A nanobody against a bacterial MerR family regulator

The target, a putative transcriptional regulator of the MerR family: MRLSSDEYMQISDLAKALHITTRTIRLYEQMGLVEPPKRTEGGIRVYENSDIKRFKFVLKLKALGLSLQEMKELAELYTREQLPEKIMPRLIELLDSHLNNIRKRTAQLQSLEKDIAEYKQKILDYYNLSS

The starting nanobody: EVQLVESGGGLVQPGRSLTLSCAASGFTVSRAYMGWYRQAPGKQRELVAAIIGGYTKYADSVKGRFTISRDNAKNSIYLQMNSLRPEDTALYYCALVDFLDAFTDPNPEFYWGQGTQVTVSS

Here is the predicted structure of the unmutated complex.
């Protein structure tokens, strides 16, 4: 099968389209987050539109704060299934876990803010440090 | 090429039922966000019902009266509209977005049908 240059891009074009470096593309391939690229007869990496979608998916998971292990799990599920009804239950479970963790951390920070404010006021009251 | 063809619209009396159909080609509906939208004269297009994977969503104004469903074998979605009201009168559109584009793109490309008119009047 002969590949058309209009339908395929090389790694530098992919990097520009994704707004990432070529090093990041190679790293994600090495880490197994995406499948190895197809190559020309001369060994040059080539990428299709489906590769762009795969990278965008993984980059979105990273932007949402998923761990490398969670990203690998979802990337493998996407590769095998490619069906929302198979991917979405696990994705929602992971997003819910991250939301719960964020809510817990926010509550902790709010409690700390209150404690710092109260202690600061106590110091000001004791030493009458108002200007 | 993604194409969506709606059918099943018509003129009905209040309280009656109607079933809309949307046949898709060029994309597999089981891999998509699919939705029914409607636009009444002088109003903005609004979501009526959507389906993606095993999840459905409905506008508050149609909950309990309308049901969206998907038939993967026919590559189609349906909107069962019960207890129709005059305010349901609108041009109804089928919409499709690739699941991954919906997830990753803040402004994903929607594919639209040409619409089917539903008119509810006595």
């Amino acid at each position: 099968m002969r590949l058309s240059s209009d339908e395929y891009m090389q790694i530098s074009d992919l990097a520009k389209a994704l707004h990432i470096t070529t090093r990041t593309i190679r790293l994600y391939e090495q880490m197994g987050l995406v499948e190895p690229p197809k190559r020309t007869e001369g060994g040059i990496r080539v990428y299709e539109n489906s590769d762009i979608k795969r990278f965008k998916f993984v980059l979105k998971l990273k932007a949402l704060g998923l761990s490398l292990q969670e990203m690998k799990e979802l990337a493998e599920l996407y590769t095998r299934e490619q069906l929302p009804e198979k991917i979405m239950p696990r994705l929602i479970e992971l997003l819910d876990s991250h939301l719960n963790n964020i809510r817990k951390r926010t509550a902790q920070l709010q409690s700390l803010e209150k404690d710092i404010a109260e202690y600061k006021q106590k110091i000001l009251d004791y030493y009458n440090l108002s200007s | 090429e993604v194409q969506l063809v709606e059918s099943g619209g018509g003129l009905v009396q209040p309280g009656r039922s109607l079933t809309l159909s949307c046949a898709a080609s060029g994309f597999t509906v089981s891999r998509a966000y699919m939705g029914w939208y409607r636009q009444a004269p002088g109003k903005q297009r609004e979501l009526v019902a959507a389906i993606i994977g095993g999840y459905t969503k409905y506008a508050d104004s149609v909950k309990g009266r309308f049901t969206i469903s998907r038939d993967n074998a026919k590559n189609s979605i349906y909107l069962q509209m019960n207890s129709l009201r005059p305010e349901d009168t609108a041009l109804y559109y089928c919409a499709l977005v690739d699941f991954l584009d919906a997830f990753t793109d803040p402004n994903p490309e929607f594919y639209w049908g040409q619409g089917t008119q539903v008119t509810v009047s006595s």

The site was largely helical. On the target, K53, K56 and K60 surrounded F57, while a second stretch offered nonpolar P84, M88 and I92 beside acidic E85. The binder's CDR3 reached both regions, its CDR2 lay against the second, and its framework residue R70 formed a salt bridge with target E85. Residues are numbered sequentially along each chain, without an antibody numbering scheme. All structures and binding effects were computed rather than measured.

1. The F103L mutant was predicted to engage the target more strongly than the starting design did. In CDR3, F103 had rested against target F57, K60, L61, L64 and L91. Leucine kept only F57, which binder L100 ceased to touch. The smaller side chain may have been easier to accommodate, but the contacts did not explain the gain. This mutant became the current lead.

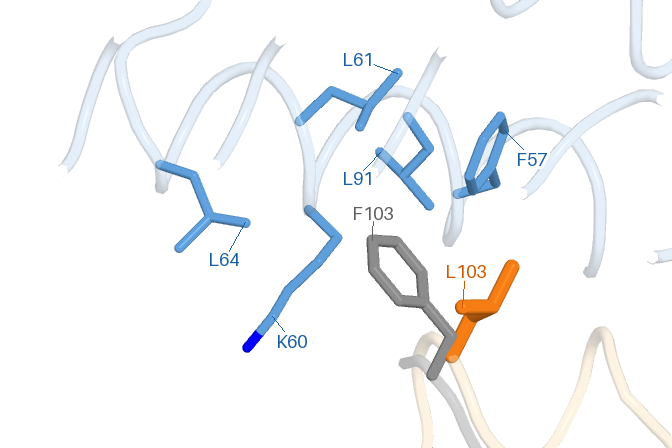
F103L beside target F57, K60, L61, L64 and L91, with the old side chain gray, the new one orange and target residues blue. The close-ups each come from a single predicted structure, whose polar contacts are dashed; some don't hold up in repeat predictions, and the text doesn't count them.

2. What D101W produced in the prediction was much weaker binding than the current lead's. D101, in CDR3, had formed a salt bridge with target K53, and the mutant could not be placed reliably on the target. Loss of the charge pair, the bulk of the indole ring, or both may have been responsible.

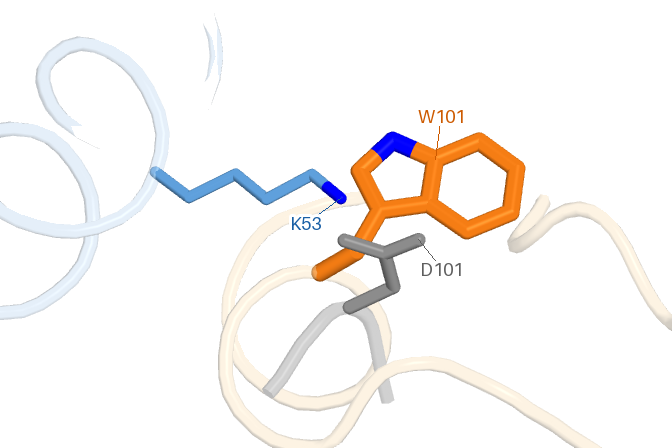
D101W beside target K53.

3. F99S was a large loss for predicted binding. The CDR3 phenylalanine had lain against target P84, I87 and M88, whereas the serine mutant had no well-defined bound position. A small, polar side chain presumably could not replace the ring in covering this nonpolar surface.

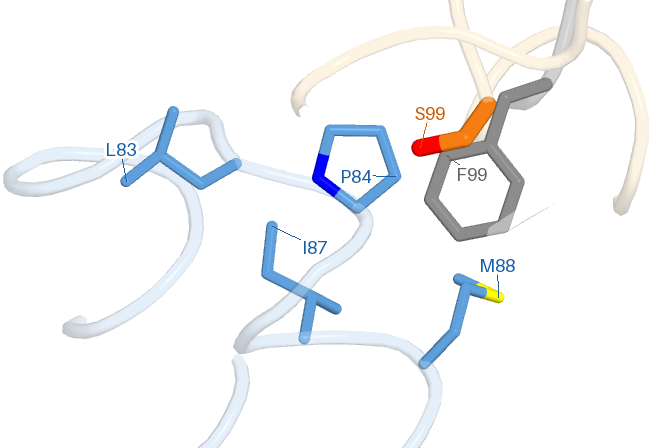
F99S with target L83, P84, I87 and M88.

4. Against the target, the T104R form was predicted to perform far worse than the current lead. T104, in CDR3, had touched target K56 and F57, and no dependable complex emerged with arginine. A long, positively charged side chain was probably ill suited to a helix already rich in lysines.

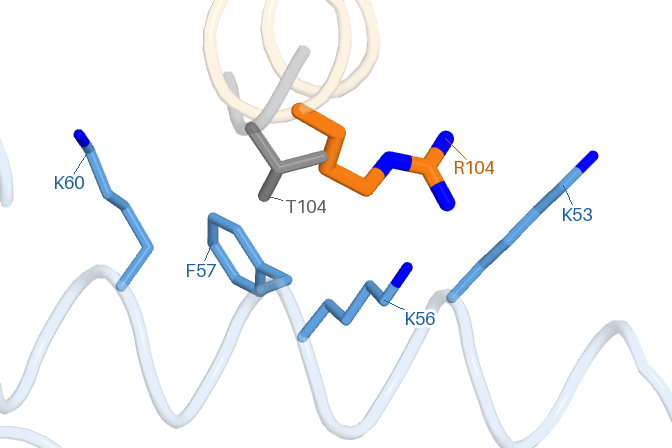
T104R near target K53, K56, F57 and K60.

5. The E109D mutant was expected to bind better than the current lead. E109, in CDR3, had made no consistent contact, while the aspartate formed a backbone hydrogen bond with R2 in a target loop. Shortening the side chain with its charge intact may have let CDR3 settle differently: binder F99 exchanged target M88 for Y78 and Q82, L100 gained target K53, and L103 left target F57. E109D was carried forward with F103L.

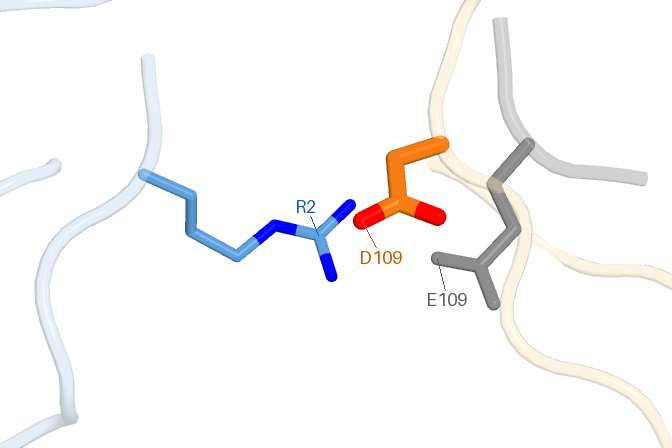
E109D beside target R2.

6. When introduced into this updated lead, D101W greatly impaired predicted binding. The aspartate had both leaned on target K53 and paired with its charge, and tryptophan again left the binder's placement uncertain. The same result in two backgrounds suggested that a bulky, neutral ring was a poor substitute for an acid here.

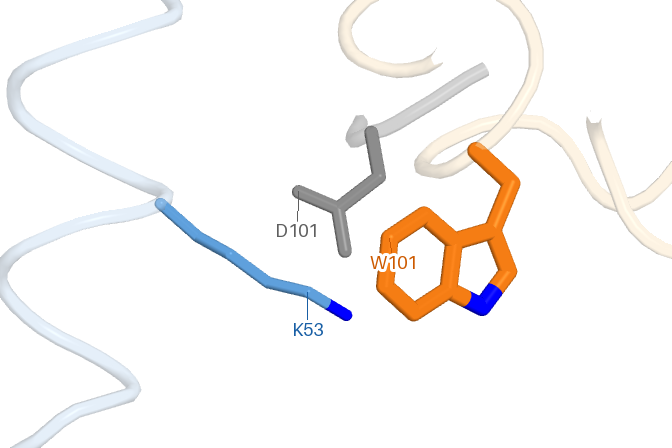
D101W shown with target K53.

7. The L100E mutant engaged the target less strongly in the model than the current lead did. L100, in CDR3, had contacted target K53, F57 and Y78. Glutamate lost F57 but stayed against the others, adding a salt bridge to K53 and a hydrogen bond to Y78. Elsewhere, binder F99 gave up target Y78, Q82 and L83 for M88, while R31 reached target L83 and L103 regained target F57. The new polar bonds apparently did not repay the altered packing and the cost of stripping water from a carboxylate.

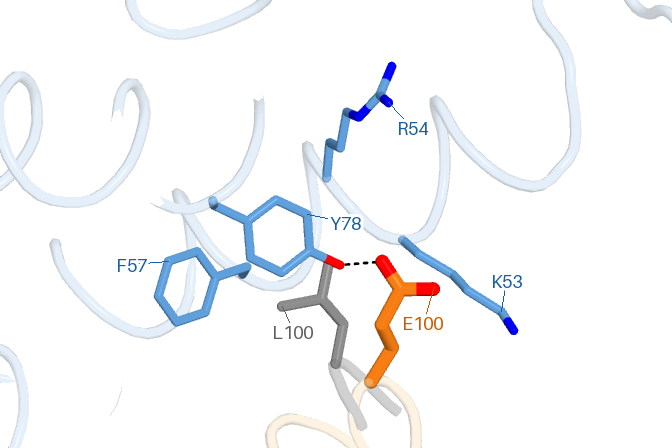
L100E among target K53, R54, F57 and Y78.

8. G53M produced much weaker computed binding. The CDR2 glycine had only grazed target P84 and E85, and methionine pressed against both, as well as M88. Binder R31 gained a hydrogen bond to the backbone of target Q82, but F99 lost target Y78 and Q82, and L100 lost target K53. Added bulk in CDR2 may have levered CDR3 away from more valuable contacts.

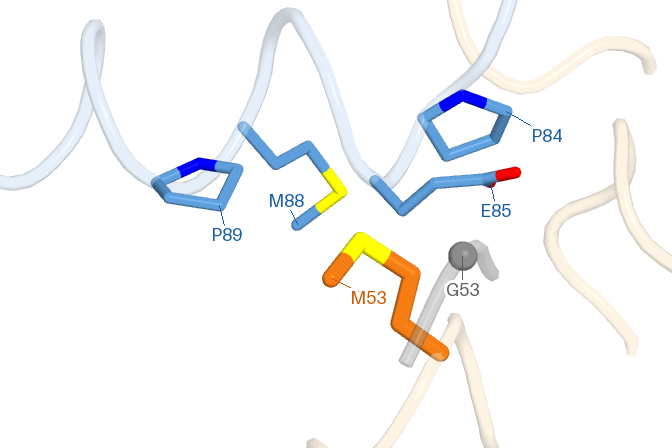
G53M with target P84, E85, M88 and P89.

9. D109Y was a predicted loss for binding. Tyrosine lay against target R2 but lacked the aspartate's backbone hydrogen bond. Binder R70 gained a salt bridge with target E85, and F99 traded target Q82 and L83 for M88. A short acid seemed a better partner for the target's arginine than a neutral ring, although the shift at F99 may also have mattered.

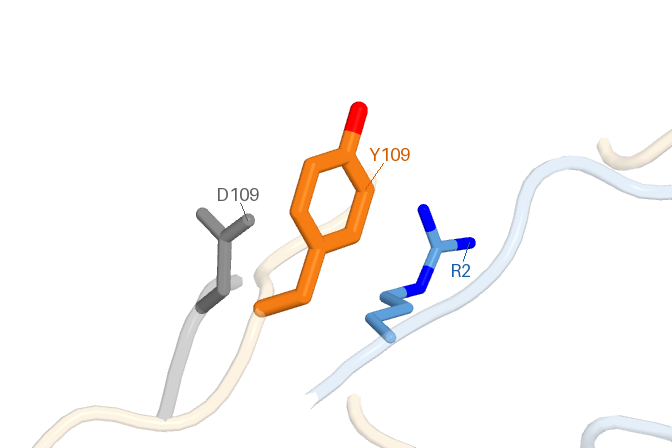
D109Y beside target R2.

10. The Y55M form was predicted to perform about on a par with the current lead. In CDR2, Y55 had covered target M88 and I92, and methionine retained M88 alone. This suggested that neither the aromatic ring nor the I92 contact was essential. The lead kept its tyrosine.

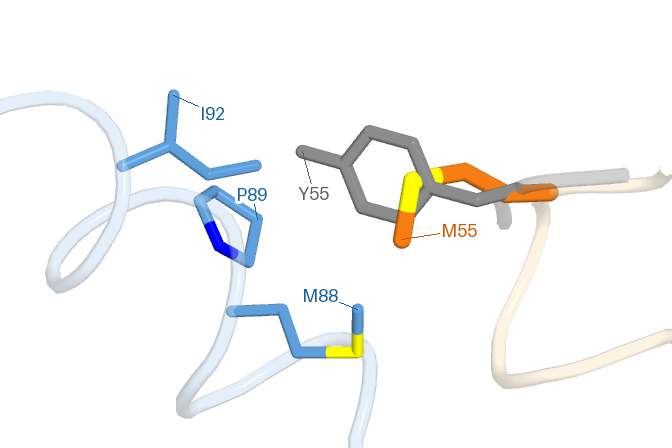
Y55M near target M88, P89 and I92.

11. The double mutant S30R and D101E was expected to bind better than the current lead. In CDR1, S30 had merely brushed target L83, P84 and E85, whereas the longer arginine rested on L83 and formed a salt bridge with E85. In CDR3, the acid at position 101 switched its salt bridge from target K53 to R2, and L103 gained target M88. Both new side chains met opposite charges, a plausible source of the gain, but neither mutation was tested alone. Both were carried forward.

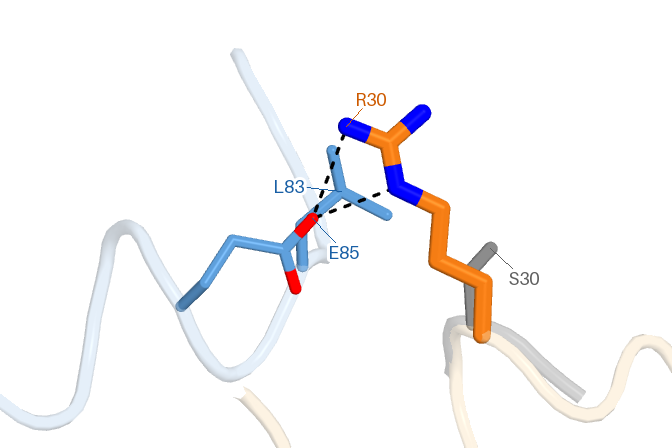
S30R beside target L83 and E85.

12. When introduced into the current lead, I52Y severely impaired modelled binding. The CDR2 isoleucine had touched target P84 and M88, and tyrosine kept only M88. Binder F99 lost target Y78, Q82 and L83 while gaining M88, and L103 picked up target F57. As with G53M, a larger CDR2 residue appeared to unseat F99.

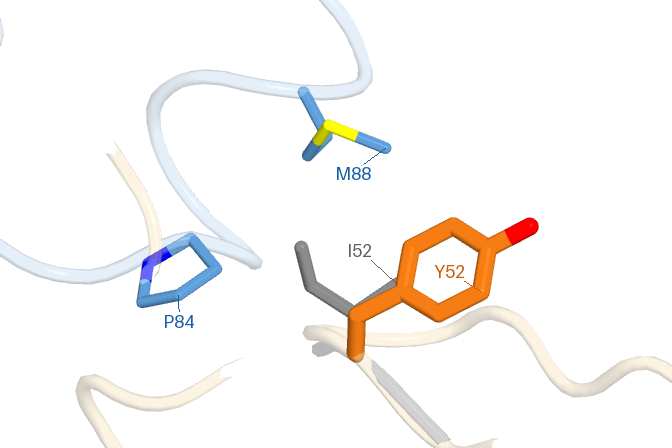
Binder mutation I52Y with target P84 and M88.

13. The L103I mutant was predicted to engage the target about as strongly as the current lead did. Leucine had contacted target M88, and its branched isomer contacted F57 instead. The position seemed to accept a medium-sized aliphatic side chain against either nonpolar partner. Leucine was retained.

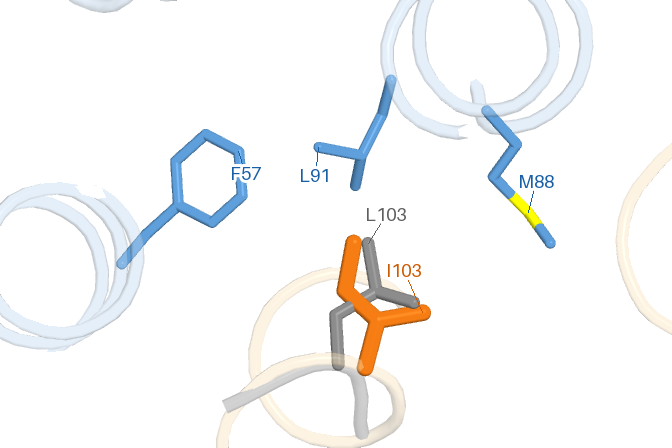
L103I among target F57, M88 and L91.

14. What F99V produced was far weaker predicted binding. Phenylalanine had spanned target Y78, Q82, L83, P84 and I87, but valine reached only Y78 and P84. Binder L103 also lost target M88, while R31 gained target Q82. Taken with F99S, this implied that position 99 needed the size or shape of the ring, and that nonpolar character alone was insufficient.

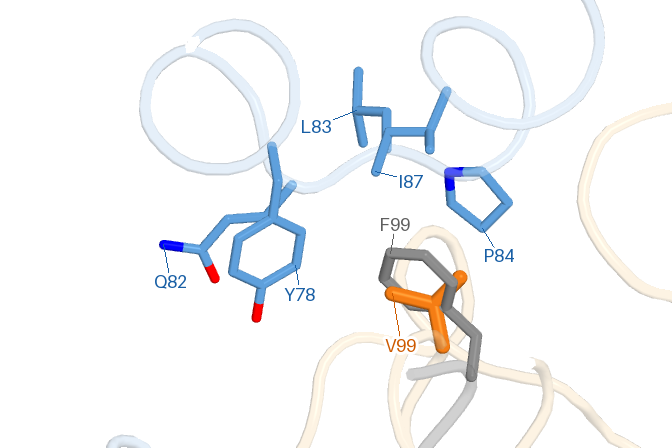
F99V with target Y78, Q82, L83, P84 and I87.

15. L103R together with D109N was a large loss for computed binding. In the current lead, L103 touched target M88, and D109 lay against target R2, holding it through a salt bridge and a backbone hydrogen bond. The mutant gave no trustworthy bound arrangement. Arginine may have brought an unwelcome charge near the target's lysines, and neutral asparagine could not have preserved the salt bridge, but their effects could not be separated.

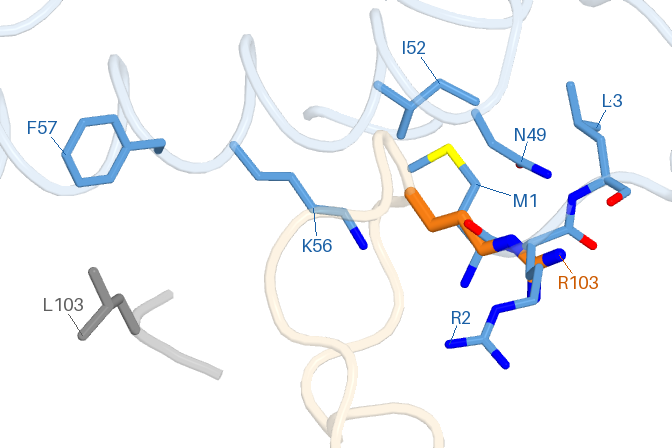
L103R, with the mutant laid onto the earlier design's pose, near target M1, R2, L3, N49, I52, K56 and F57.

The best design carried F103L, E109D, S30R and D101E, and was predicted to bind far better than the starting nanobody.

Its sequence: EVQLVESGGGLVQPGRSLTLSCAASGFTVRRAYMGWYRQAPGKQRELVAAIIGGYTKYADSVKGRFTISRDNAKNSIYLQMNSLRPEDTALYYCALVDFLEALTDPNPDFYWGQGTQVTVSS

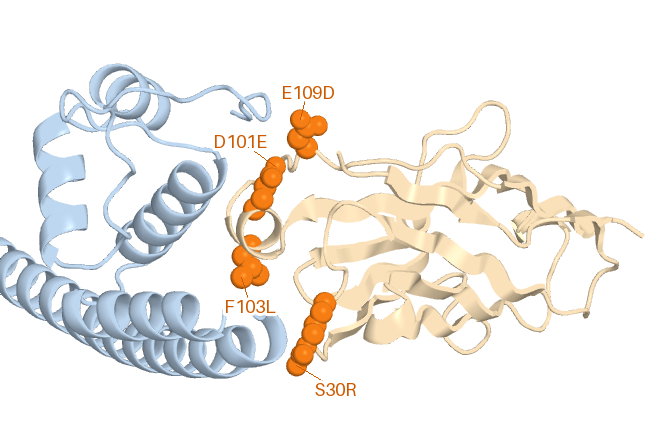
The whole final complex, with the target pale blue, the binder pale orange and the side chains that differ from the start as orange spheres.

For this target, the predictions favored a nonpolar center flanked by complementary charges. At the center, the binder did best with a large aromatic ring at position 99, against target Y78, Q82, L83, P84 and I87, and with leucine at 100, against target K53, R54, F57 and Y78. Leucine or isoleucine suited position 103. In CDR2, I52 covered target P84 and M88, glycine was preferred at 53, and tyrosine or methionine served at 55. Around this center, the best design placed R30 against target E85, and the acids E101 and D109, along with Y111, against target R2.

The predictions disfavored shrinking F99, enlarging binder I52 or G53, making L100 acidic, replacing the acids at 101 or 109 with aromatic rings, and putting arginine at 104 near the target's lysines. New contacts were not enough in themselves: mutants that gained them while drawing F99 away from target Q82 and its neighbors were all predicted to bind less well.